Nanobody variants against the HPr phosphorylation site of the phosphotransferase system

The target is the PTS HPr component phosphorylation site from Bacillota: MVKRNIVLGNVANVQEFNRICGHMDFDVDLAQGKYLVDAKSIMGIFSLDMEKPLELCANTNDEALIDEKFKAFIQ

The starting nanobody, numbered sequentially along its chain, is: QLQLVESGGGLVQAGGSMRLSCAASGSIINAVMGWHRQAPGKQRELVAAIRNGLIAYDDSVKGRFTISRDNTKNTVYLQMNSLKVEDTAVYYCARAVLEGGSYVHYWGQGTQVTVSS

The two are predicted to dock like this:
């Protein structure tokens, strides 16, 4: 599992982030405090506090893929 | 307990317009609300989502559909313009709530939209 700290901040970033997640062949989740939501669900993402940091949790071993595809959101 | 009731669906010619409404049994202030649709033989897919000033659309409807809300009536709307045959589906109103460390959908019963050529 690859984990990265990310910030989304606005709707345009949320939509692009969600689009990228939808093309991944593996599960992608966002963690925030006690919450874990499916990053492939825009309504799930909207349920979190996007002004605060989120943790990307990707069910893959391919760190290079995650760093490449999610570069714009990784802190 | 929480109820969502869709209305406004029906039959419409391609190129036409239709407005869907979703009446919620409780306050929708700060709620994550959305519209999904399910065409025959396909999975239910997001059409639009709204939380206060945050609005997202599926690319297939962007520029043609508008989601809005009236907090005083606890109602969410979907204005659908320039309708295509491909928009034919059952449209569901949804609310997302964070419960038990995950998120849960509450769904309405759905309203049929049929676009004829």
């Amino acid at each position: 599992m690859v984990k990265r700290n990310i910030v989304l901040g606005n709707v345009a970033n949320v939509q692009e982030f969600n689009r990228i997640c939808g093309h991944m062949d593996f599960d992608v989740d966002l963690a925030q405090g006690k919450y874990l939501v499916d990053a492939k669900s825009i309504m799930g993402i909207f349920s979190l506090d996007m002004e605060k940091p989120l943790e990307l949790c990707a069910n893959t071993n391919d760190e290079a893929l995650i760093d490449e595809k999610f570069k714009a959101f990784i802190q | 307990q929480l109820q969502l009731v869709e209305s406004g669906g029906g039959l419409v010619q391609a190129g036409g317009s239709m407005r869907l409404s979703c009446a919620a049994s409780g306050s929708i202030i700060n709620a994550v609300m959305g519209w999904h649709r399910q065409a025959p033989g396909k999975q239910r897919e997001l059409v639009a989502a709204i939380r206060n000033g945050l609005i997202a659309y599926d690319d297939s409807v962007k520029g043609r559909f508008t989601i809005s809300r009236d907090n005083t009536k606890n109602t969410v709307y979907l204005q659908m313009n320039s309708l295509k045959v491909e928009d034919t589906a059952v449209y569901y109103c949804a609310r997302a709530v964070l419960e038990g460390g995950s998120y849960v959908h509450y769904w309405g019963q759905g309203t049929q939209v049929t676009v004829s050529s």

All structures and binding effects described here are computed predictions, not measurements.

1. With valine in place of Ala96 and tyrosine in place of Ser102, both in the nanobody's CDR3, predicted affinity is essentially unchanged. Val96 lies against target Met43 as alanine does, while the nanobody's His105 loses its contact with that methionine. Tyr102 finds no stable partner, so the added bulk appears to contribute little. The starting sequence remains the working design.

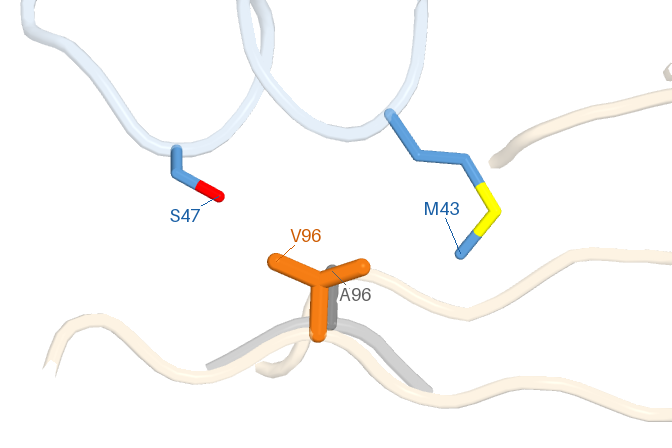
Valine in place of Ala96 beside target Met43 and Ser47, with the old side chain gray, the new one orange and target residues blue. Throughout, dashed lines are the polar contacts of just the one model drawn; the text counts only contacts that most of the models share.

2. Serine in place of Arg51 in CDR2 has a neutral predicted effect and is not kept. Arginine hydrogen-bonds to the backbone of target Phe46 and Leu48 and rests against Phe46, whereas serine only grazes that residue. Several other contacts also shift or disappear, and the contacts do not explain why these losses cost so little.

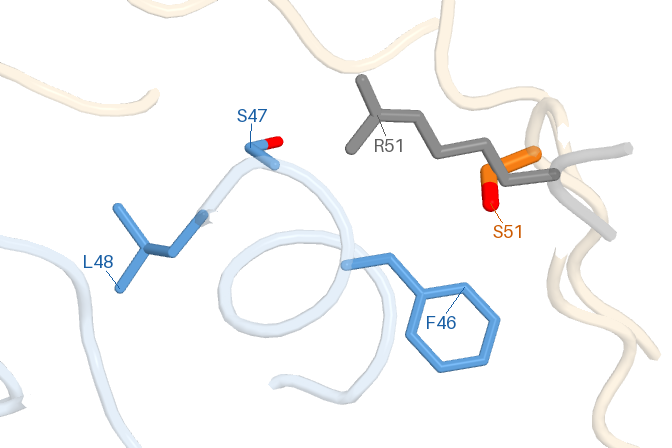
Serine in place of Arg51, with target Phe46, Ser47 and Leu48.

3. With methionine in place of Leu54 in CDR2, predicted affinity rises sharply. Leucine meets target Val11, Phe46 and Met50, and methionine retains Val11 and Phe46. Elsewhere, nanobody Ser102 gains a hydrogen bond to the backbone of target Leu36, and framework His36 loses contact with target Met43. A flexible, unbranched chain may fit this hydrophobic patch better, though the contacts alone do not account for so large a gain. This mutant becomes the working design.

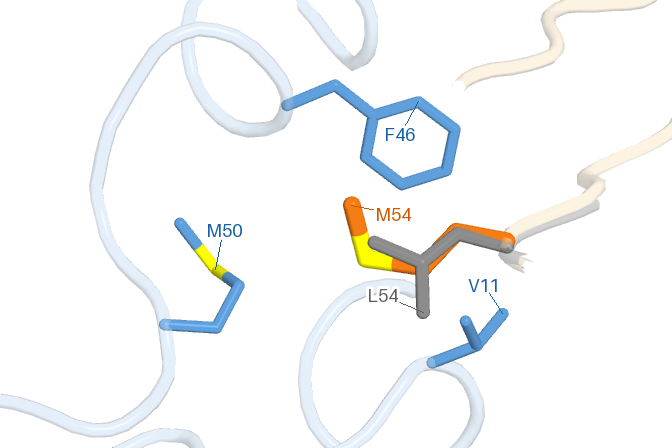
Methionine in place of Leu54, with target Val11, Phe46 and Met50.

4. Valine in place of Tyr103 in CDR3 has a positive predicted effect. Valine preserves the contacts with target Val37 and Gly44 but gives up tyrosine's hydrogen bond to target Ser41, and the bond from nanobody Ser102 to target Leu36 also goes. A compact nonpolar group apparently suits this spot better than a large phenolic ring. The replacement is carried forward.

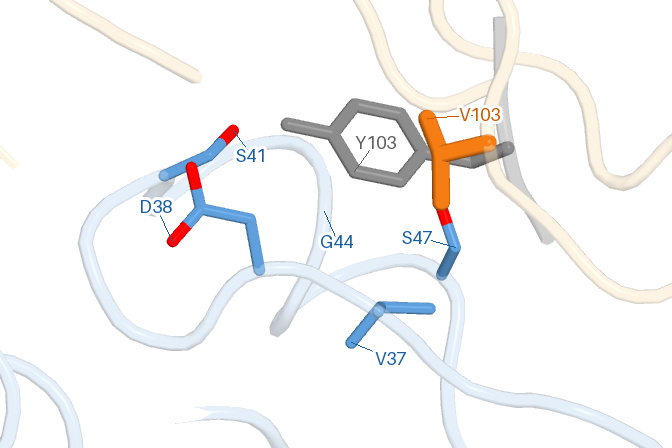
Valine in place of Tyr103, with target Val37, Ser41, Gly44 and their neighbours.

5. Arginine in place of Ser102 in CDR3 leaves predicted affinity about level. Either residue only brushes target Leu36, and the new positive charge finds no partner on the target. The working design keeps serine.

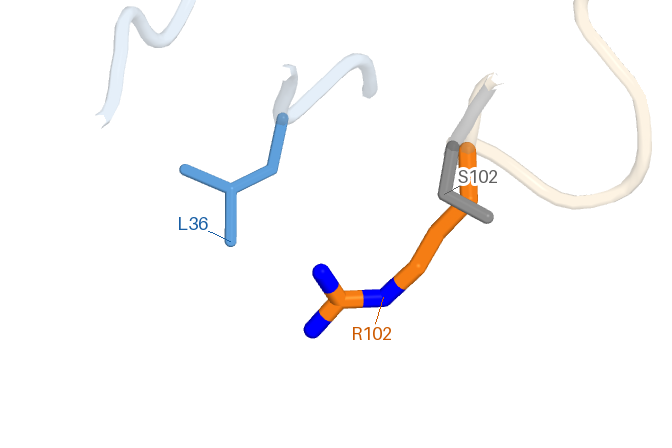
Arginine in place of Ser102, with target Leu36.

6. This mutant has valine in place of Gly101 and glycine in place of His105, both in CDR3, and the predicted effect is neutral. Residue 101 still hydrogen-bonds to target Leu36, backbone to backbone, an interaction that needs no particular side chain. In the working design His105 only skims target Ser41 and Met43, so there is probably little to lose by removing its ring. Neither replacement is retained.

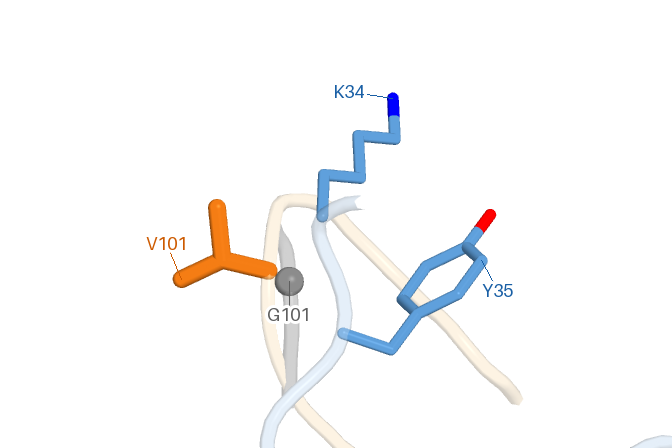
Valine in place of Gly101, with target Lys34 and Tyr35.

7. With valine in place of both Met54 and Ala56 in CDR2, predicted affinity falls steeply. Val54 touches target Val11 as well as Phe46, methionine's partner in the working design. Val56 keeps alanine's contacts with target Gln15 and Phe46, but the backbone of nanobody Tyr57 loses its hydrogen bond to Gln15. Branching close to the backbone may disturb how this segment sits, although neither replacement can be blamed separately. Both are dropped.

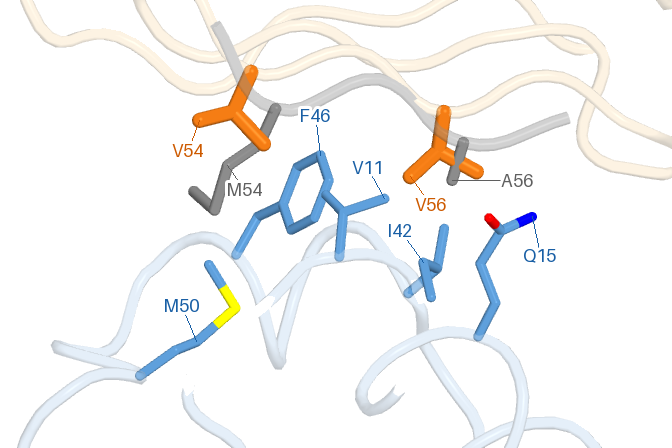
Valines in place of Met54 and Ala56, with target Val11, Gln15, Ile42, Phe46 and Met50.

8. For glycine in place of Ala56, the predicted effect is strongly negative. Alanine nestles against target Gln15 and Phe46, which glycine hardly reaches, and the backbone hydrogen bond to Gln15 moves from nanobody Tyr57 to Ile55. The methyl group probably fills a small space and steadies a backbone that glycine would loosen. Ala56 stays.

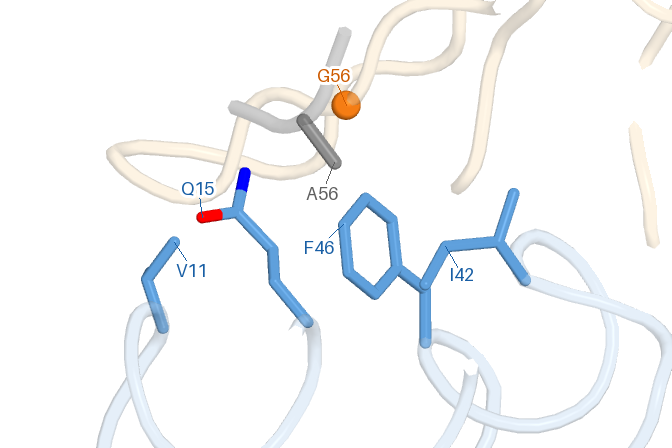
Glycine in place of Ala56, with target Val11, Gln15, Ile42 and Phe46.

9. With phenylalanine in place of Ala96 in CDR3, predicted affinity falls. The ring contacts target Met43, as alanine already does, while nanobody Val103 loses its contact with target Gly44. This suggests that an aromatic group crowds the site and displaces another part of the loop. The working design is unchanged.

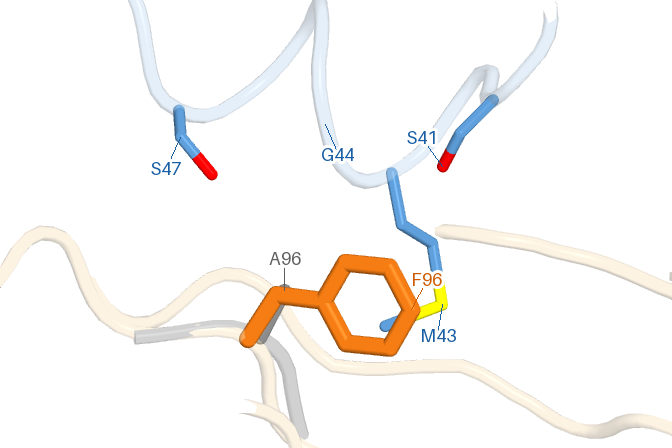
Phenylalanine in place of Ala96, with target Ser41, Met43, Gly44 and Ser47.

10. Alanine in place of Val103 and phenylalanine in place of His105, both in CDR3, together have a positive predicted effect. Ala103 trades valine's packing against target Val37 and Gly44 for light contact with these and with target Leu36 and Ser47. Phe105 settles against target Met43, which histidine only skims. An aromatic ring against methionine is a favorable pairing and a plausible source of the gain, but the two effects are not separated. Both replacements enter the working design.

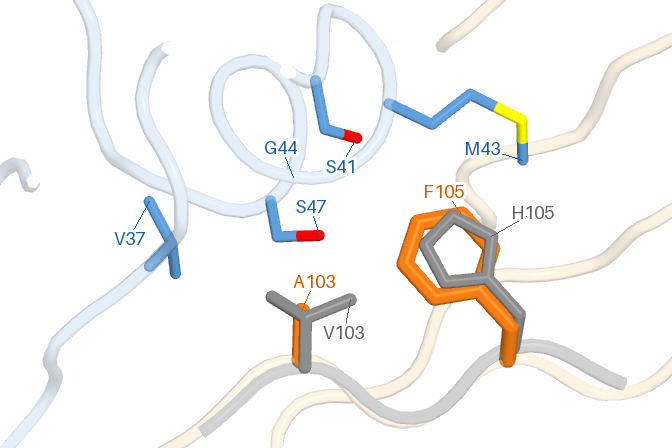
Alanine in place of Val103 and phenylalanine in place of His105, with target Val37, Ser41, Met43, Gly44 and Ser47.

11. When arginine stands in place of Leu98 in CDR3, predicted affinity falls. Arginine keeps leucine's contacts with target Tyr35 and Ser47 and adds a hydrogen bond to the Ser47 backbone, but nanobody Arg51 loses its own bond to that backbone. The mutant thus seems merely to exchange one bond for another, while putting a charge where a nonpolar group serves well. Leu98 is retained.

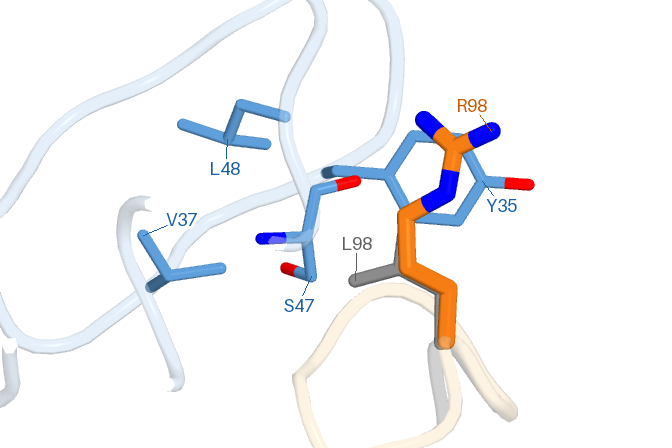
Arginine in place of Leu98, with target Tyr35, Val37, Ser47 and Leu48.

12. Arginine in place of Ser102, now alongside Ala103 and Phe105, again makes no appreciable difference to predicted affinity. Serine lightly touches target Tyr35 and Leu36, and arginine only Leu36. The position appears to remain peripheral in the altered loop, and serine stays.

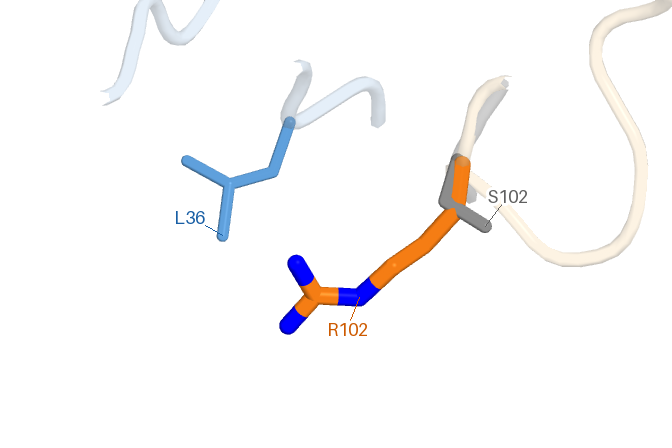
Arginine in place of Ser102, shown with target Leu36.

13. The predicted effect of methionine in place of Gly101 is neutral. The main-chain hydrogen bond with target Leu36 persists, and the long side chain picks up no contact. As with valine here, recognition of the target strand seems to rest on the backbone alone. The replacement is not adopted.

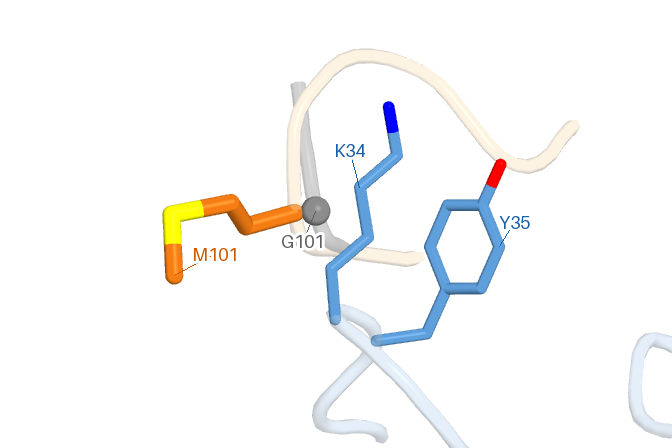
Methionine in place of Gly101, with target Lys34 and Tyr35.

14. With glycine in place of Ser102, predicted affinity holds steady. Glycine grazes target Tyr35 and Leu36 much as serine does. Elsewhere in the nanobody, Leu98 gains contact with target Leu48, Met54 loses the contact with target Met50 that it has in the working design, and Tyr57 loses its backbone bond to target Gln15. Loss of that bond alone is therefore unlikely to explain the steep falls in mutants 7 and 8. The working design stands.

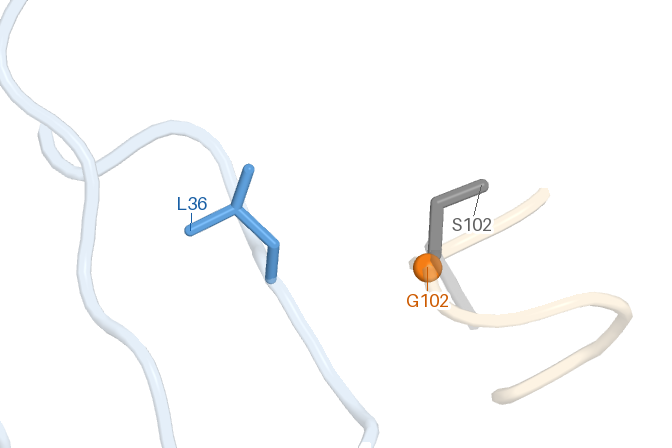
Glycine in place of Ser102, with target Leu36.

15. Tyrosine in place of Ala49 in CDR2, combined with threonine in place of Leu98 in CDR3, has a strongly negative predicted effect. In the working design Ala49 lies against target Phe46, and Leu98 against target Tyr35 and Ser47. The mutant cannot be placed reliably on the target, so its contacts are unknown. Tyrosine may be too large for its space, threonine too short and polar, or both. Neither is kept.

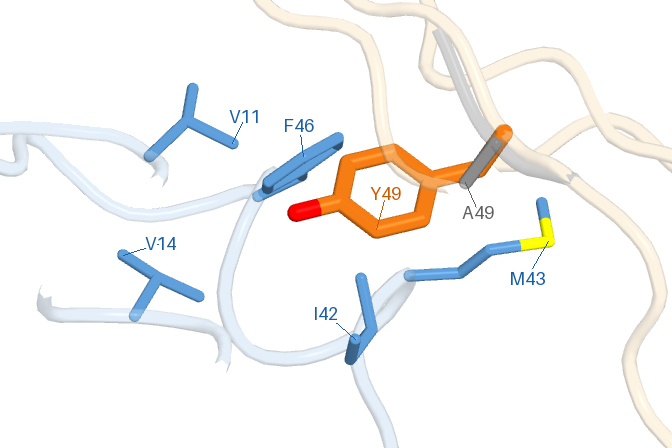
Tyrosine in place of Ala49, laid onto the working design's pose, with target Val11, Val14, Ile42, Met43 and Phe46.

16. Valine in place of Ile55 in CDR2 and threonine in place of Gly101 in CDR3 leave predicted affinity much as it is. Either side chain at 55 makes only glancing contact with target Val11, Gln15 and Phe46, and Thr101 maintains the backbone pairing with target Leu36. Neither side chain seems to bear much of the interface, and the pair is not carried forward.

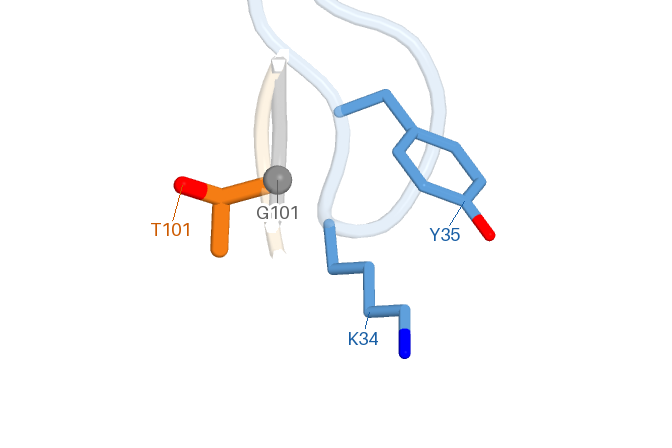
Threonine in place of Gly101, with target Lys34 and Tyr35.

17. With phenylalanine in place of Ala94 and tryptophan in place of Ala96, both in CDR3, predicted affinity falls sharply. Both alanines contact target Met43, whereas the mutant yields no dependable binding arrangement. The large rings probably occupy the room that the methionine needs, in line with mutant 9, though their separate shares are unknown. Both alanines remain.

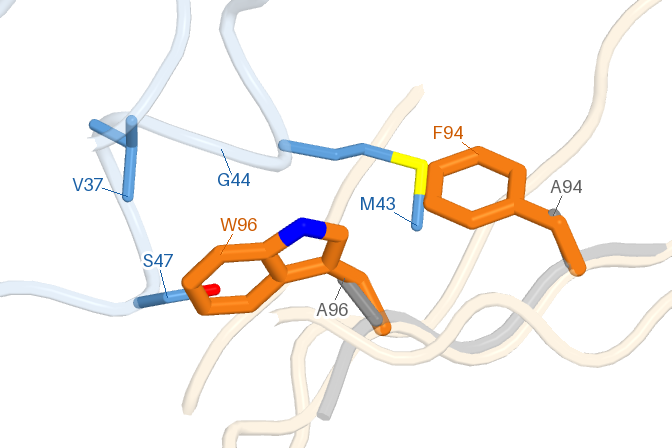
Phenylalanine in place of Ala94 and tryptophan in place of Ala96, laid onto the working design's pose, with target Val37, Met43, Gly44 and Ser47.

18. For glycine in place of Leu98 together with aspartate in place of Ser102, the predicted effect is large and negative. Gly98 loses leucine's contact with target Ser47 and scarcely reaches target Tyr35, while Asp102 only brushes target Leu36. Since position 102 tolerates several other residues, the missing leucine is the likelier cause, but an effect of the negative charge cannot be excluded. The mutant is set aside.

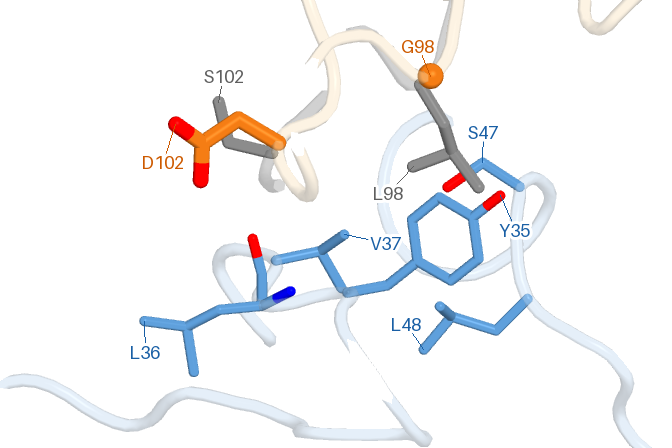
Glycine in place of Leu98 and aspartate in place of Ser102, with target Tyr35, Leu36, Val37, Ser47 and Leu48.

19. Valine in place of Ala49 in CDR2 produces no clear change in predicted affinity. Valine keeps the contact with target Phe46 and also reaches target Met43, but the nanobody's framework Leu46 loses Met43 and its Ala56 loses Phe46. The extra bulk seems to redistribute the packing without improving it, and alanine stays.

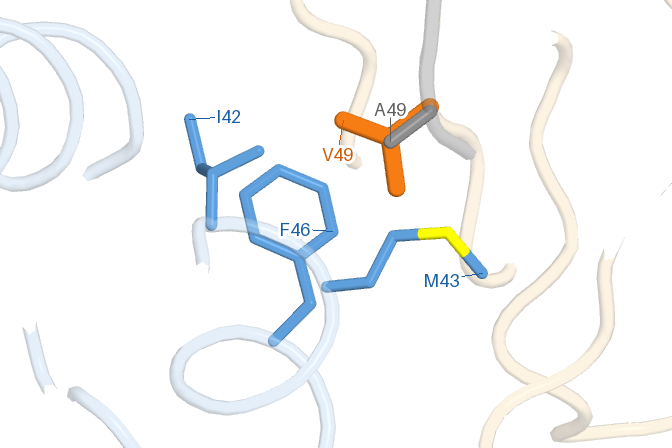
Valine in place of Ala49, with target Ile42, Met43 and Phe46.

The best design overall is mutant 10, which differs from the start by methionine in place of Leu54, alanine in place of Tyr103 and phenylalanine in place of His105. Its predicted affinity is far higher than that of the starting nanobody, and its interface is modelled with confidence.

Its sequence is: QLQLVESGGGLVQAGGSMRLSCAASGSIINAVMGWHRQAPGKQRELVAAIRNGMIAYDDSVKGRFTISRDNTKNTVYLQMNSLKVEDTAVYYCARAVLEGGSAVFYWGQGTQVTVSS

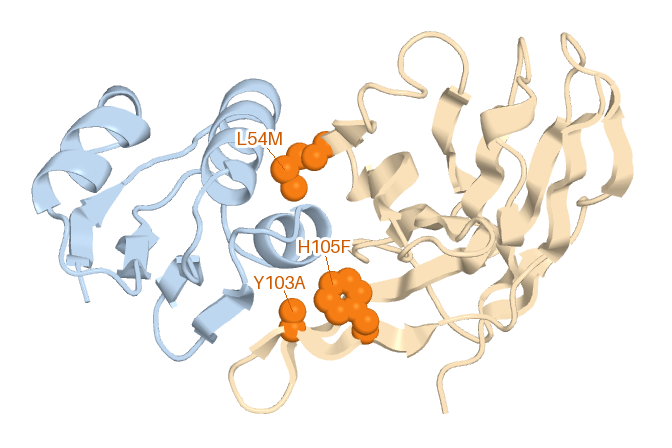
The whole final complex, with the target pale blue, the nanobody pale orange and the side chains that differ from the start as orange spheres.

The predictions favor a close, largely nonpolar fit around the target's helical residues Met43 and Phe46. The nanobody surrounds Met43 with Val32, Leu46, Ala94, Ala96 and Phe105, and Phe46 with Val32, Ala49, Arg51, Met54 and Ala56. Methionine at 54 gives the largest predicted gain of any single replacement. At 103, valine is preferred to tyrosine, and alanine there paired with phenylalanine at 105 does better still. At 98, facing target Tyr35 and Ser47, the hydrophobic leucine is favored: every mutant that replaces it fares worse.

Small side chains are favored at nanobody positions 49, 56, 94 and 96. Position 56 does best with alanine, while 49 and 96 also accept valine. Position 101 binds target Leu36 through its backbone and tolerates varied side chains, as does the peripheral position 102, and Arg51 can give way to serine despite its hydrogen bonds. The changes to avoid, on these predictions, are glycine at 56, paired valines at 54 and 56, a charged or shortened residue at 98, and aromatic rings in place of the alanines facing target Met43 and Phe46, although the evidence for shortening 98 and for rings at 49 and 94 comes only from combined replacements.